# A minibinder against peptidoglycan-associated lipoprotein

The target, peptidoglycan-associated lipoprotein from Pasteurella multocida: CGSSKKDESAGQMFGGYSVQDLQQRYNTVYFGFDKYNIEGEYVQILDAHAAFLNATPATKVVVEGNTDERGTPEYNIALGQRRADAVKHYLSAKGVQAGQVSTVSYGEEKPAVLGHDEAAYSKNRRAVLAY

The starting binder, 94 residues long: MSVEEFMSIIFHRFYKRKSEEIRKAILESYEKGISLEDVADKIYEELVEEFKDEIIKIREELGVSEEELRDAFKMPFEIIADYIARKYKEKKAQ

A model of the two together, with the target as the first chain:
Amino acid sequence: CGSSKKDESAGQMFGGYSVQDLQQRYNTVYFGFDKYNIEGEYVQILDAHAAFLNATPATKVVVEGNTDERGTPEYNIALGQRRADAVKHYLSAKGVQAGQVSTVSYGEEKPAVLGHDEAAYSKNRRAVLAY
Amino acid sequence: MSVEEFMSIIFHRFYKRKSEEIRKAILESYEKGISLEDVADKIYEELVEEFKDEIIKIREELGVSEEELRDAFKMPFEIIADYIARKYKEKKAQ
Repeated sequence: CGSSKKDESAGQMFGGYSVQDLQQRYNTVYFGFDKYNIEGEYVQILDAHAAFLNATPATKVVVEGNTDERGTPEYNIALGQRRADAVKHYLSAKGVQAGQVSTVSYGEEKPAVLGHDEAAYSKNRRAVLAY
Repeated sequence: MSVEEFMSIIFHRFYKRKSEEIRKAILESYEKGISLEDVADKIYEELVEEFKDEIIKIREELGVSEEELRDAFKMPFEIIADYIARKYKEKKAQ
């Protein structure tokens, strides 16, 4: 399978979310400054992603780790990787097979929001589940 | 400000200046069998000496112990050490 738009998938709910919503709307975990722990408010969407992935063994996801610009590029690549790994570890603990989840870190190089204030930084400290 | 936030800020300033030395020390631990904990302790002591005045002030302000500071150092150190270890292992596999 390579299509996320099949009618069968689009109508099915996981953790109260449609597949389309999980893939397009509820696909991002945010982090505090210099942190990679998953806060409790994201548990619900991650449980939903795990249920979806477990129900569809052929589906793969890439977890993309990101940071704001504070620090060095090397440190930020490392932190982004830790954030992506934290999400992958969570999914694995919920039964998702390792072959379904890969990780990548972009560090500070792919900001969601440009800017040098907390409003921008908070939106860049994230891990995105990309289908 | 928490002790973790303070340490993160100080670590970033220190790492910006010392990244090559820190990378070298971490790589040498793998090459020479030196424990990563001993490397972390050495780097922590160097960081504390460089920022001793700021550390004195923040410890008075927050009421934190030296042990709490050392514990706060572990997270940013482990982040970069794990990354460097990954790169080292990738290079050895070639």

The site comprised a helical stretch of the target, from E74 to D85, and loops carrying F33 to Y36 and G71 to T72. It mixed aromatic and aliphatic surface with the charges of D34, E74, R82 and D85. The binder approached it with helices 1 and 3.

All structures and effects on binding here were computational judgements, drawn from a model's assessment of the interface rather than from measurement. Each round was built on, and compared with, the best design so far, called the template.

Round 1. Y to R at position 15, M to Y at position 75 and R to H at position 86 together reduced predicted binding sharply and were dropped. In the template, Y15 on helix 1 hydrogen-bonded to target E74. On helix 3, M75 lay against target D34 and Y36, and R86 formed a salt bridge with target D85. The variant could not be placed reliably, and no single substitution could be blamed.

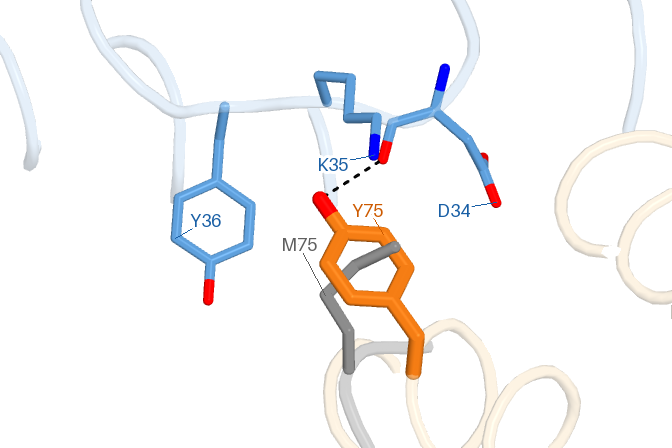
M to Y at position 75 with target D34, K35 and Y36, showing the old side chain in gray, the new in orange and target residues in blue. Each close-up shows one of several predicted models, with close polar atoms joined by dashes; only those that persist from model to model count as bonds in the text.

Round 2. With R to K at position 23, E to Q at position 78 and Y to I at position 83, the design came out far behind in the prediction, and the template stood. R23 on helix 1 had paired with target E74, while on helix 3 E78 had grazed target R82 and Y83 had covered target I77 and A78. Shortening the cation or removing the ring may have mattered, but there was no dependable complex to inspect.

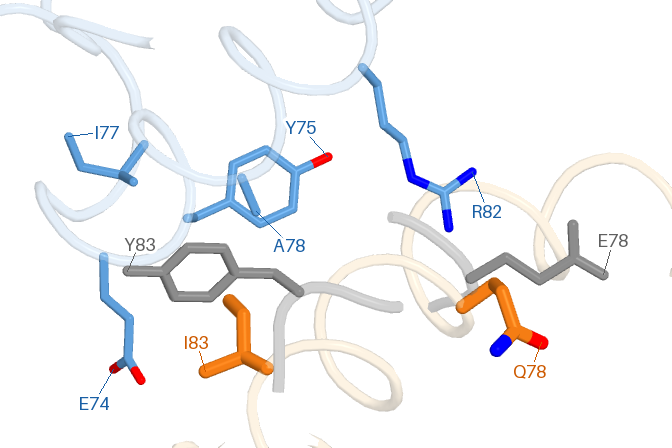
Y to I at position 83 and E to Q at position 78, with target I77, A78 and R82.

Round 3. E to D at position 4, K to R at position 52 and P to R at position 76 strengthened the modelled interaction and entered the template. On helix 3, P76 had rested on target Y75, whereas R76 formed a salt bridge with target D34. D4 on helix 1 only brushed target K35, and position 52 on helix 2 made no lasting contact. The new charge pair was the likeliest cause, though it was not tested alone.

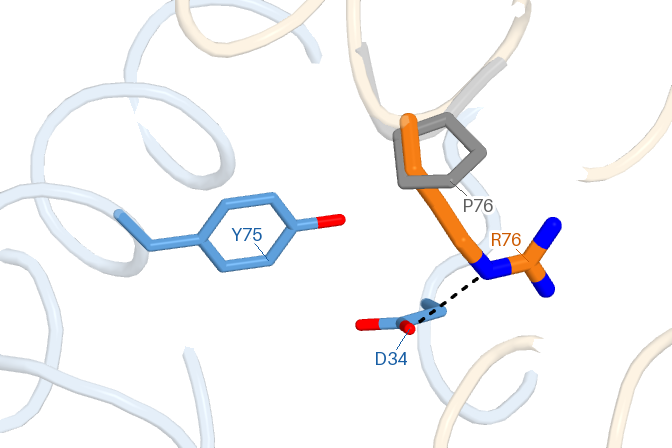
P to R at position 76, with target D34 and Y75.

Round 4. D to M at position 82 left predicted binding about unchanged and was not kept. A salt bridge from helix 3 to target R82 became a glancing contact, while binder E5 gained one with target R70. The original pair was perhaps dispensable, or its loss was offset.

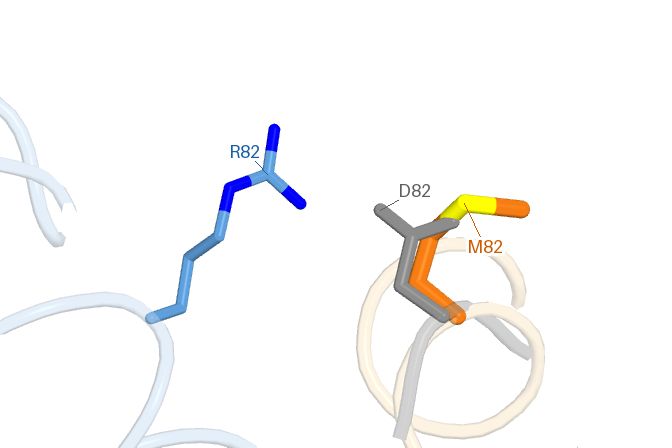
D to M at position 82, with target R82.

Round 5. I to P at position 79 was predicted to be harmless, but was not adopted. I79 had nestled among target Y36, Y75, A78 and L79, whereas proline reached Y36 and R82. Proline usually strains a helix, and new contacts, including a backbone hydrogen bond between binder M75 and target Y36, may have compensated.

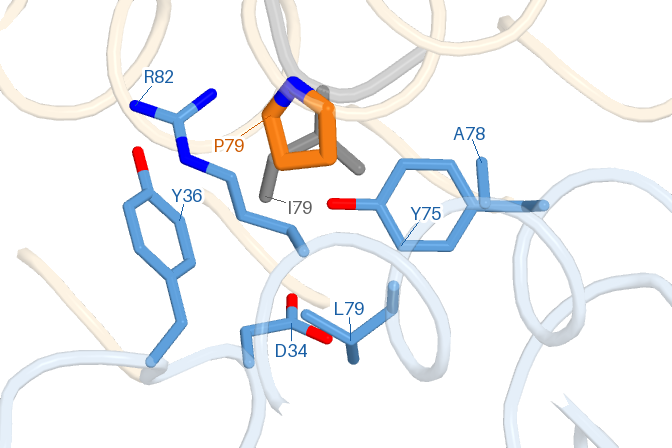
I to P at position 79, with target Y36, Y75, A78, L79 and R82.

Round 6. R to I at position 76 made the modelled interaction much weaker, so arginine stayed. Isoleucine could not replace the salt bridge to target D34, and no trustworthy binding arrangement emerged. The starting proline had also lacked a charge, so the branched shape may have added to the cost.

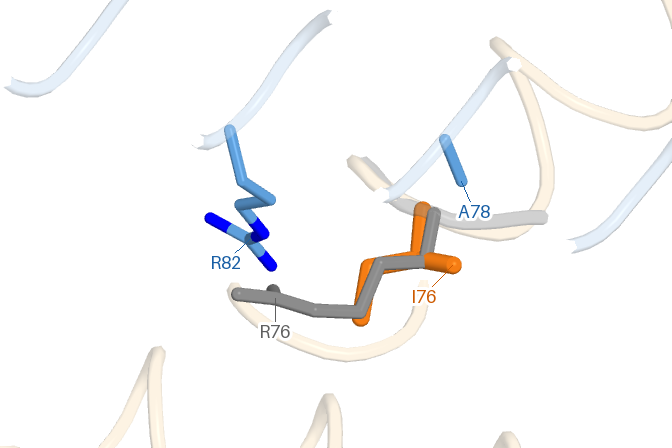
R to I at position 76, with target A78 and R82 and the old binder superimposed on the new pose.

Round 7. M to L at position 1 came out ahead in the prediction and was carried forward. Neither residue, in the terminal loop, held any contact with the target. Elsewhere, binder H12 met target T72 and binder R86 hydrogen-bonded to target T103, while binder S8 and F11 lost contacts. These shifts offered no direct explanation.

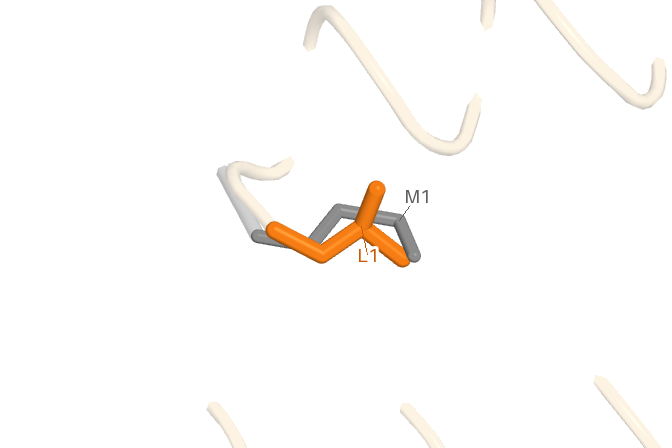
M to L at position 1, with the old binder superimposed on the new pose and no target residue near enough to draw.

Round 8. H to S at position 12, Y to F at position 30 and M to F at position 75 were jointly predicted to be harmful and were discarded. On helix 1, H12 had touched target G71, T72 and Y75, of which serine kept only T72. Position 30 stayed out of the interface. F75 leaned on target D34 and Y36, where methionine had only skimmed D34. This round could not separate the three effects.

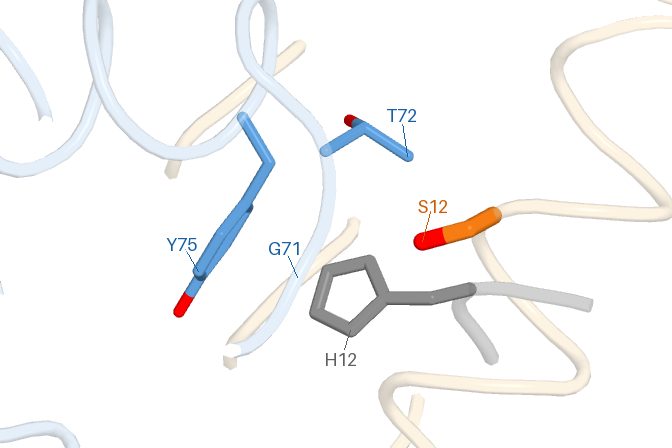
H to S at position 12, with target G71, T72 and Y75.

Round 9. After H to Y at position 12, I to M at position 79 and R to T at position 86, predicted binding was greatly reduced, and the template was retained. All three replaced residues had been in contact: H12 around target T72, I79 in the hydrophobic patch, and R86 with target Q81, D85 and T103. Threonine could not supply the salt bridge to D85, but without a credible pose the cause remained open.

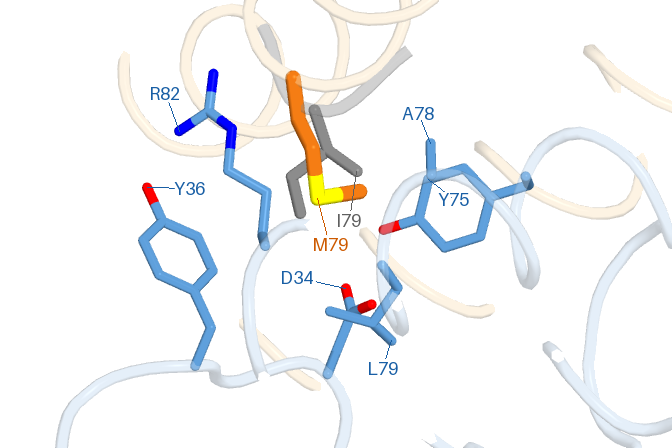
I to M at position 79, with target Y36, Y75, A78 and L79.

Round 10. M to F at position 75, made alone, weakened the modelled interaction and was set aside. The ring again settled on target D34 and Y36, but binder S8 left target F33 and binder R86 lost its hydrogen bond to target T103. The added bulk may have shifted the binder, trading local packing for losses elsewhere.

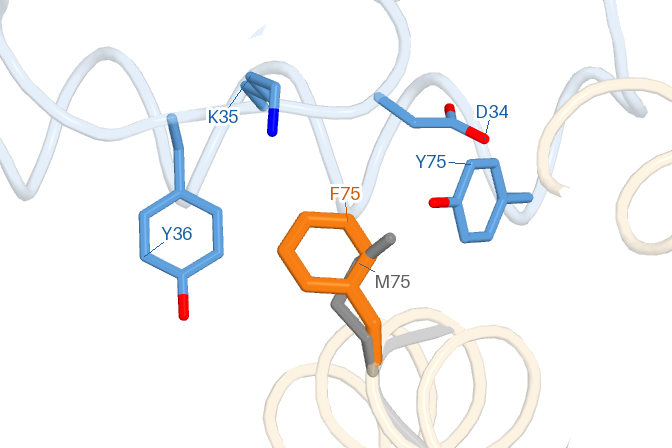
M to F at position 75, with target D34, K35, Y36 and Y75.

Round 11. R to K at position 76 came out behind in the prediction, leaving the template as it was. Lysine preserved both the salt bridge to target D34 and the contact with target Y75, although binder H12, Y15 and R86 each lost an interaction. Charge alone seemed insufficient, and arginine's flat guanidinium group may better suit a carboxylate beside an aromatic ring.

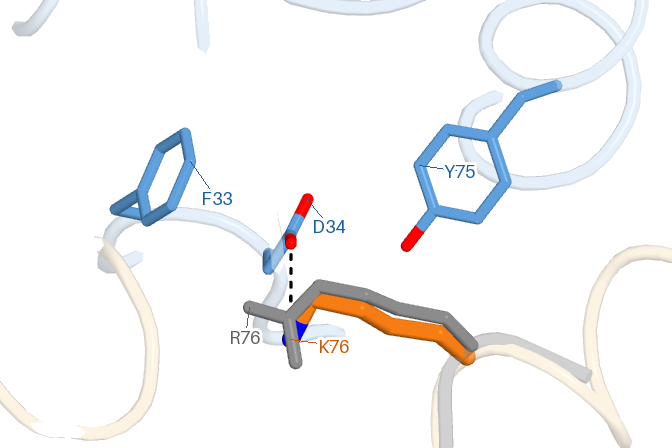
R to K at position 76, with target F33, D34 and Y75.

Round 12. With E to A at position 78, predicted binding was essentially unchanged, and glutamate stayed. It had scarcely reached target R82, with which alanine made a backbone hydrogen bond. The side chain appeared to contribute little.

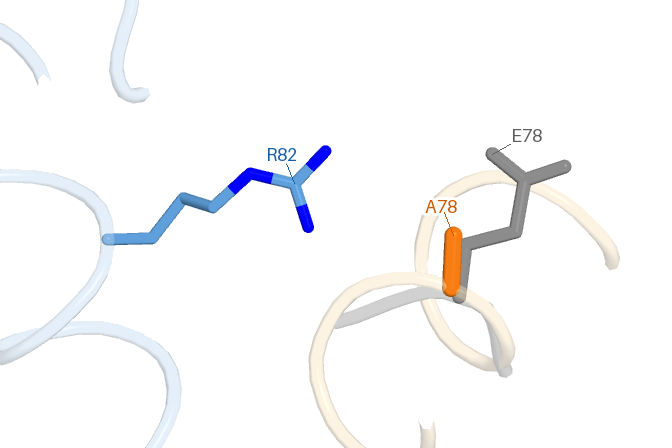
E to A at position 78, with target R82.

Round 13. H to S at position 12, on its own, finished level in the prediction and was not taken up. Serine touched target G71 but gave up T72 and Y75, while binder E5 paired with target R70. Together with round 10, this pointed to F75 as the likelier liability in round 8.

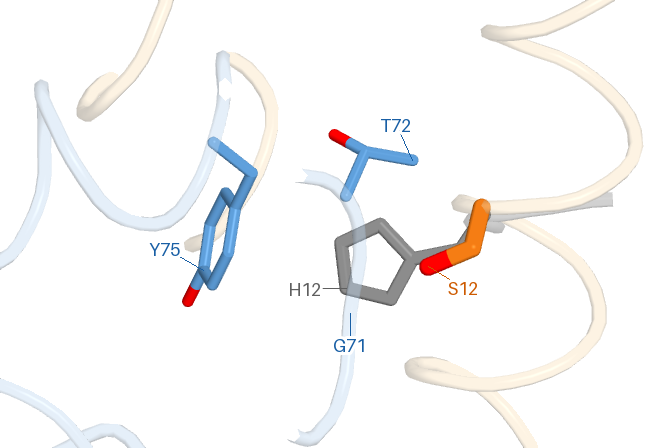
H to S at position 12, with target G71, T72 and Y75.

Round 14. D to M at position 4 reduced predicted binding and was rejected. Aspartate had lightly touched target F33 and K35, and methionine brushed only F33. Further along helix 1, Y15 and R23 lost their polar bonds to target E74. An acid near target K35 may have helped to align the helix.

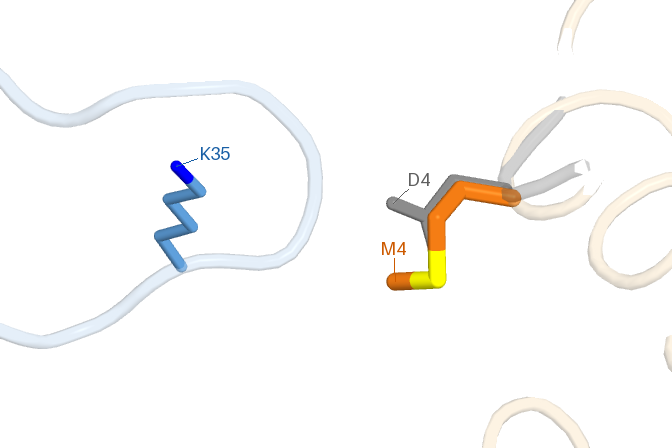
D to M at position 4, with target K35.

Round 15. I to L at position 80 improved predicted binding and joined the template. Both isomers sat on helix 3 against target E74 and Y75, and binder R86 lost its hydrogen bond to target T103, so the contacts did not explain the gain. Leucine's greater preference for helices was one possibility.

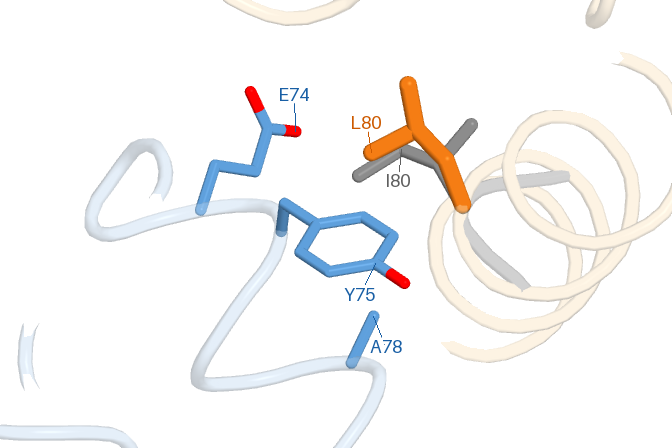
I to L at position 80, with target E74, Y75 and A78.

Round 16. S to W at position 8, D to E at position 41 and I to E at position 56 were together predicted to be slightly helpful, and all were kept. On helix 1, S8 had touched only target F33, whereas the broad indole spread over F33, D34, R70 and G71. Binder H12 also gained hydrogen bonds to target T72. Positions 41 and 56, on helix 2, lay outside the interface, making tryptophan a plausible but unproven source of the small gain.

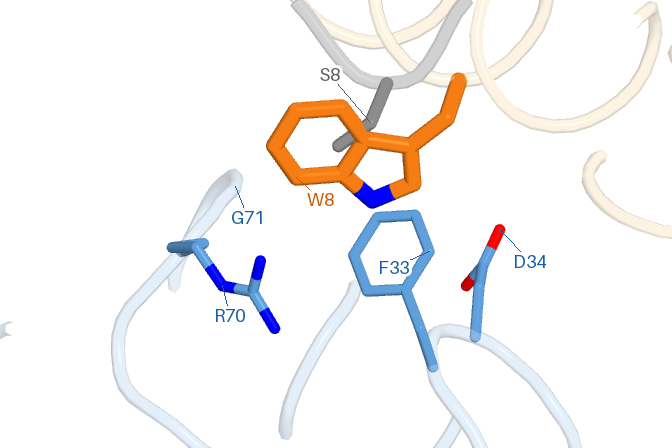
S to W at position 8, with target F33, D34, R70 and G71.

Round 17. H to Y at position 12 made the modelled interaction weaker, so histidine remained. Tyrosine still met target G71 and T72, but lost the hydrogen bonds to T72 and the contact with target Y75. Since serine had been tolerated in an earlier template, excess size may have mattered as much as the lost bonds.

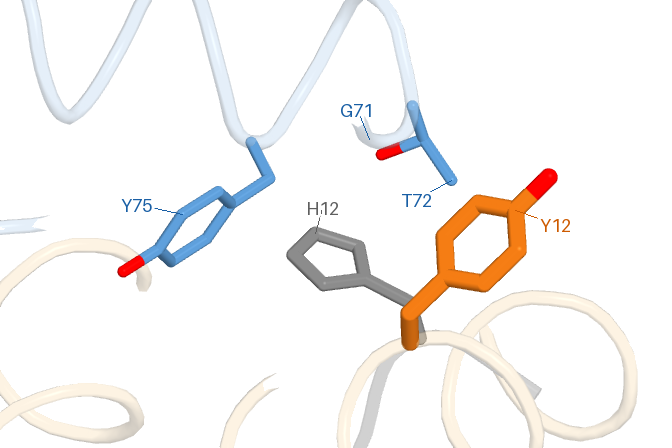
H to Y at position 12, with target G71, T72 and Y75.

The best design was the template from round 16, which also carried the substitutions of rounds 3, 7 and 15 and came out far ahead of the start in the prediction.

Its sequence: LSVDEFMWIIFHRFYKRKSEEIRKAILESYEKGISLEDVAEKIYEELVEEFRDEIEKIREELGVSEEELRDAFKMRFEILADYIARKYKEKKAQ

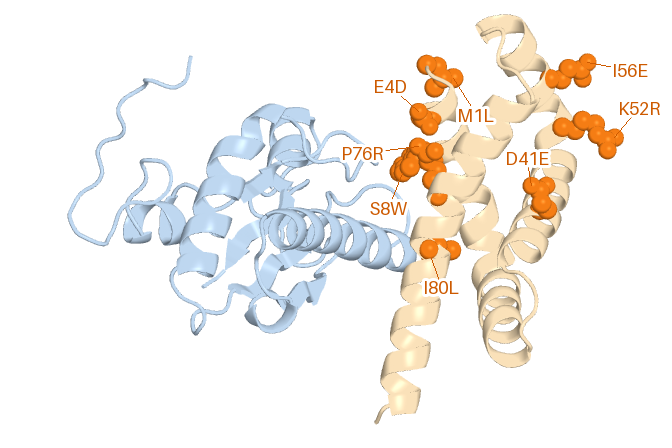
The final complex, with the target in pale blue, the binder in pale orange and side chains that differ from the start as orange spheres.

The predictions favored a binder that covered target Y75 and its neighbors with hydrophobic side chains and met the surrounding acids with arginines. The clearest preference was for arginine at position 76, opposite target D34, followed by leucine over isoleucine at position 80. In the confidently modelled final interface, binder F11, I79 and Y83 supplied packing, and binder W8 and H12 covered the loops. Binder Y15 and R23 held target E74, and binder R86 paired with target D85, though these three were never varied alone.

Positions 78, 79 and 82 each tolerated a single substitution. The predictions disfavored isoleucine or lysine at position 76, phenylalanine at 75, tyrosine at 12 and methionine in place of the acid at 4.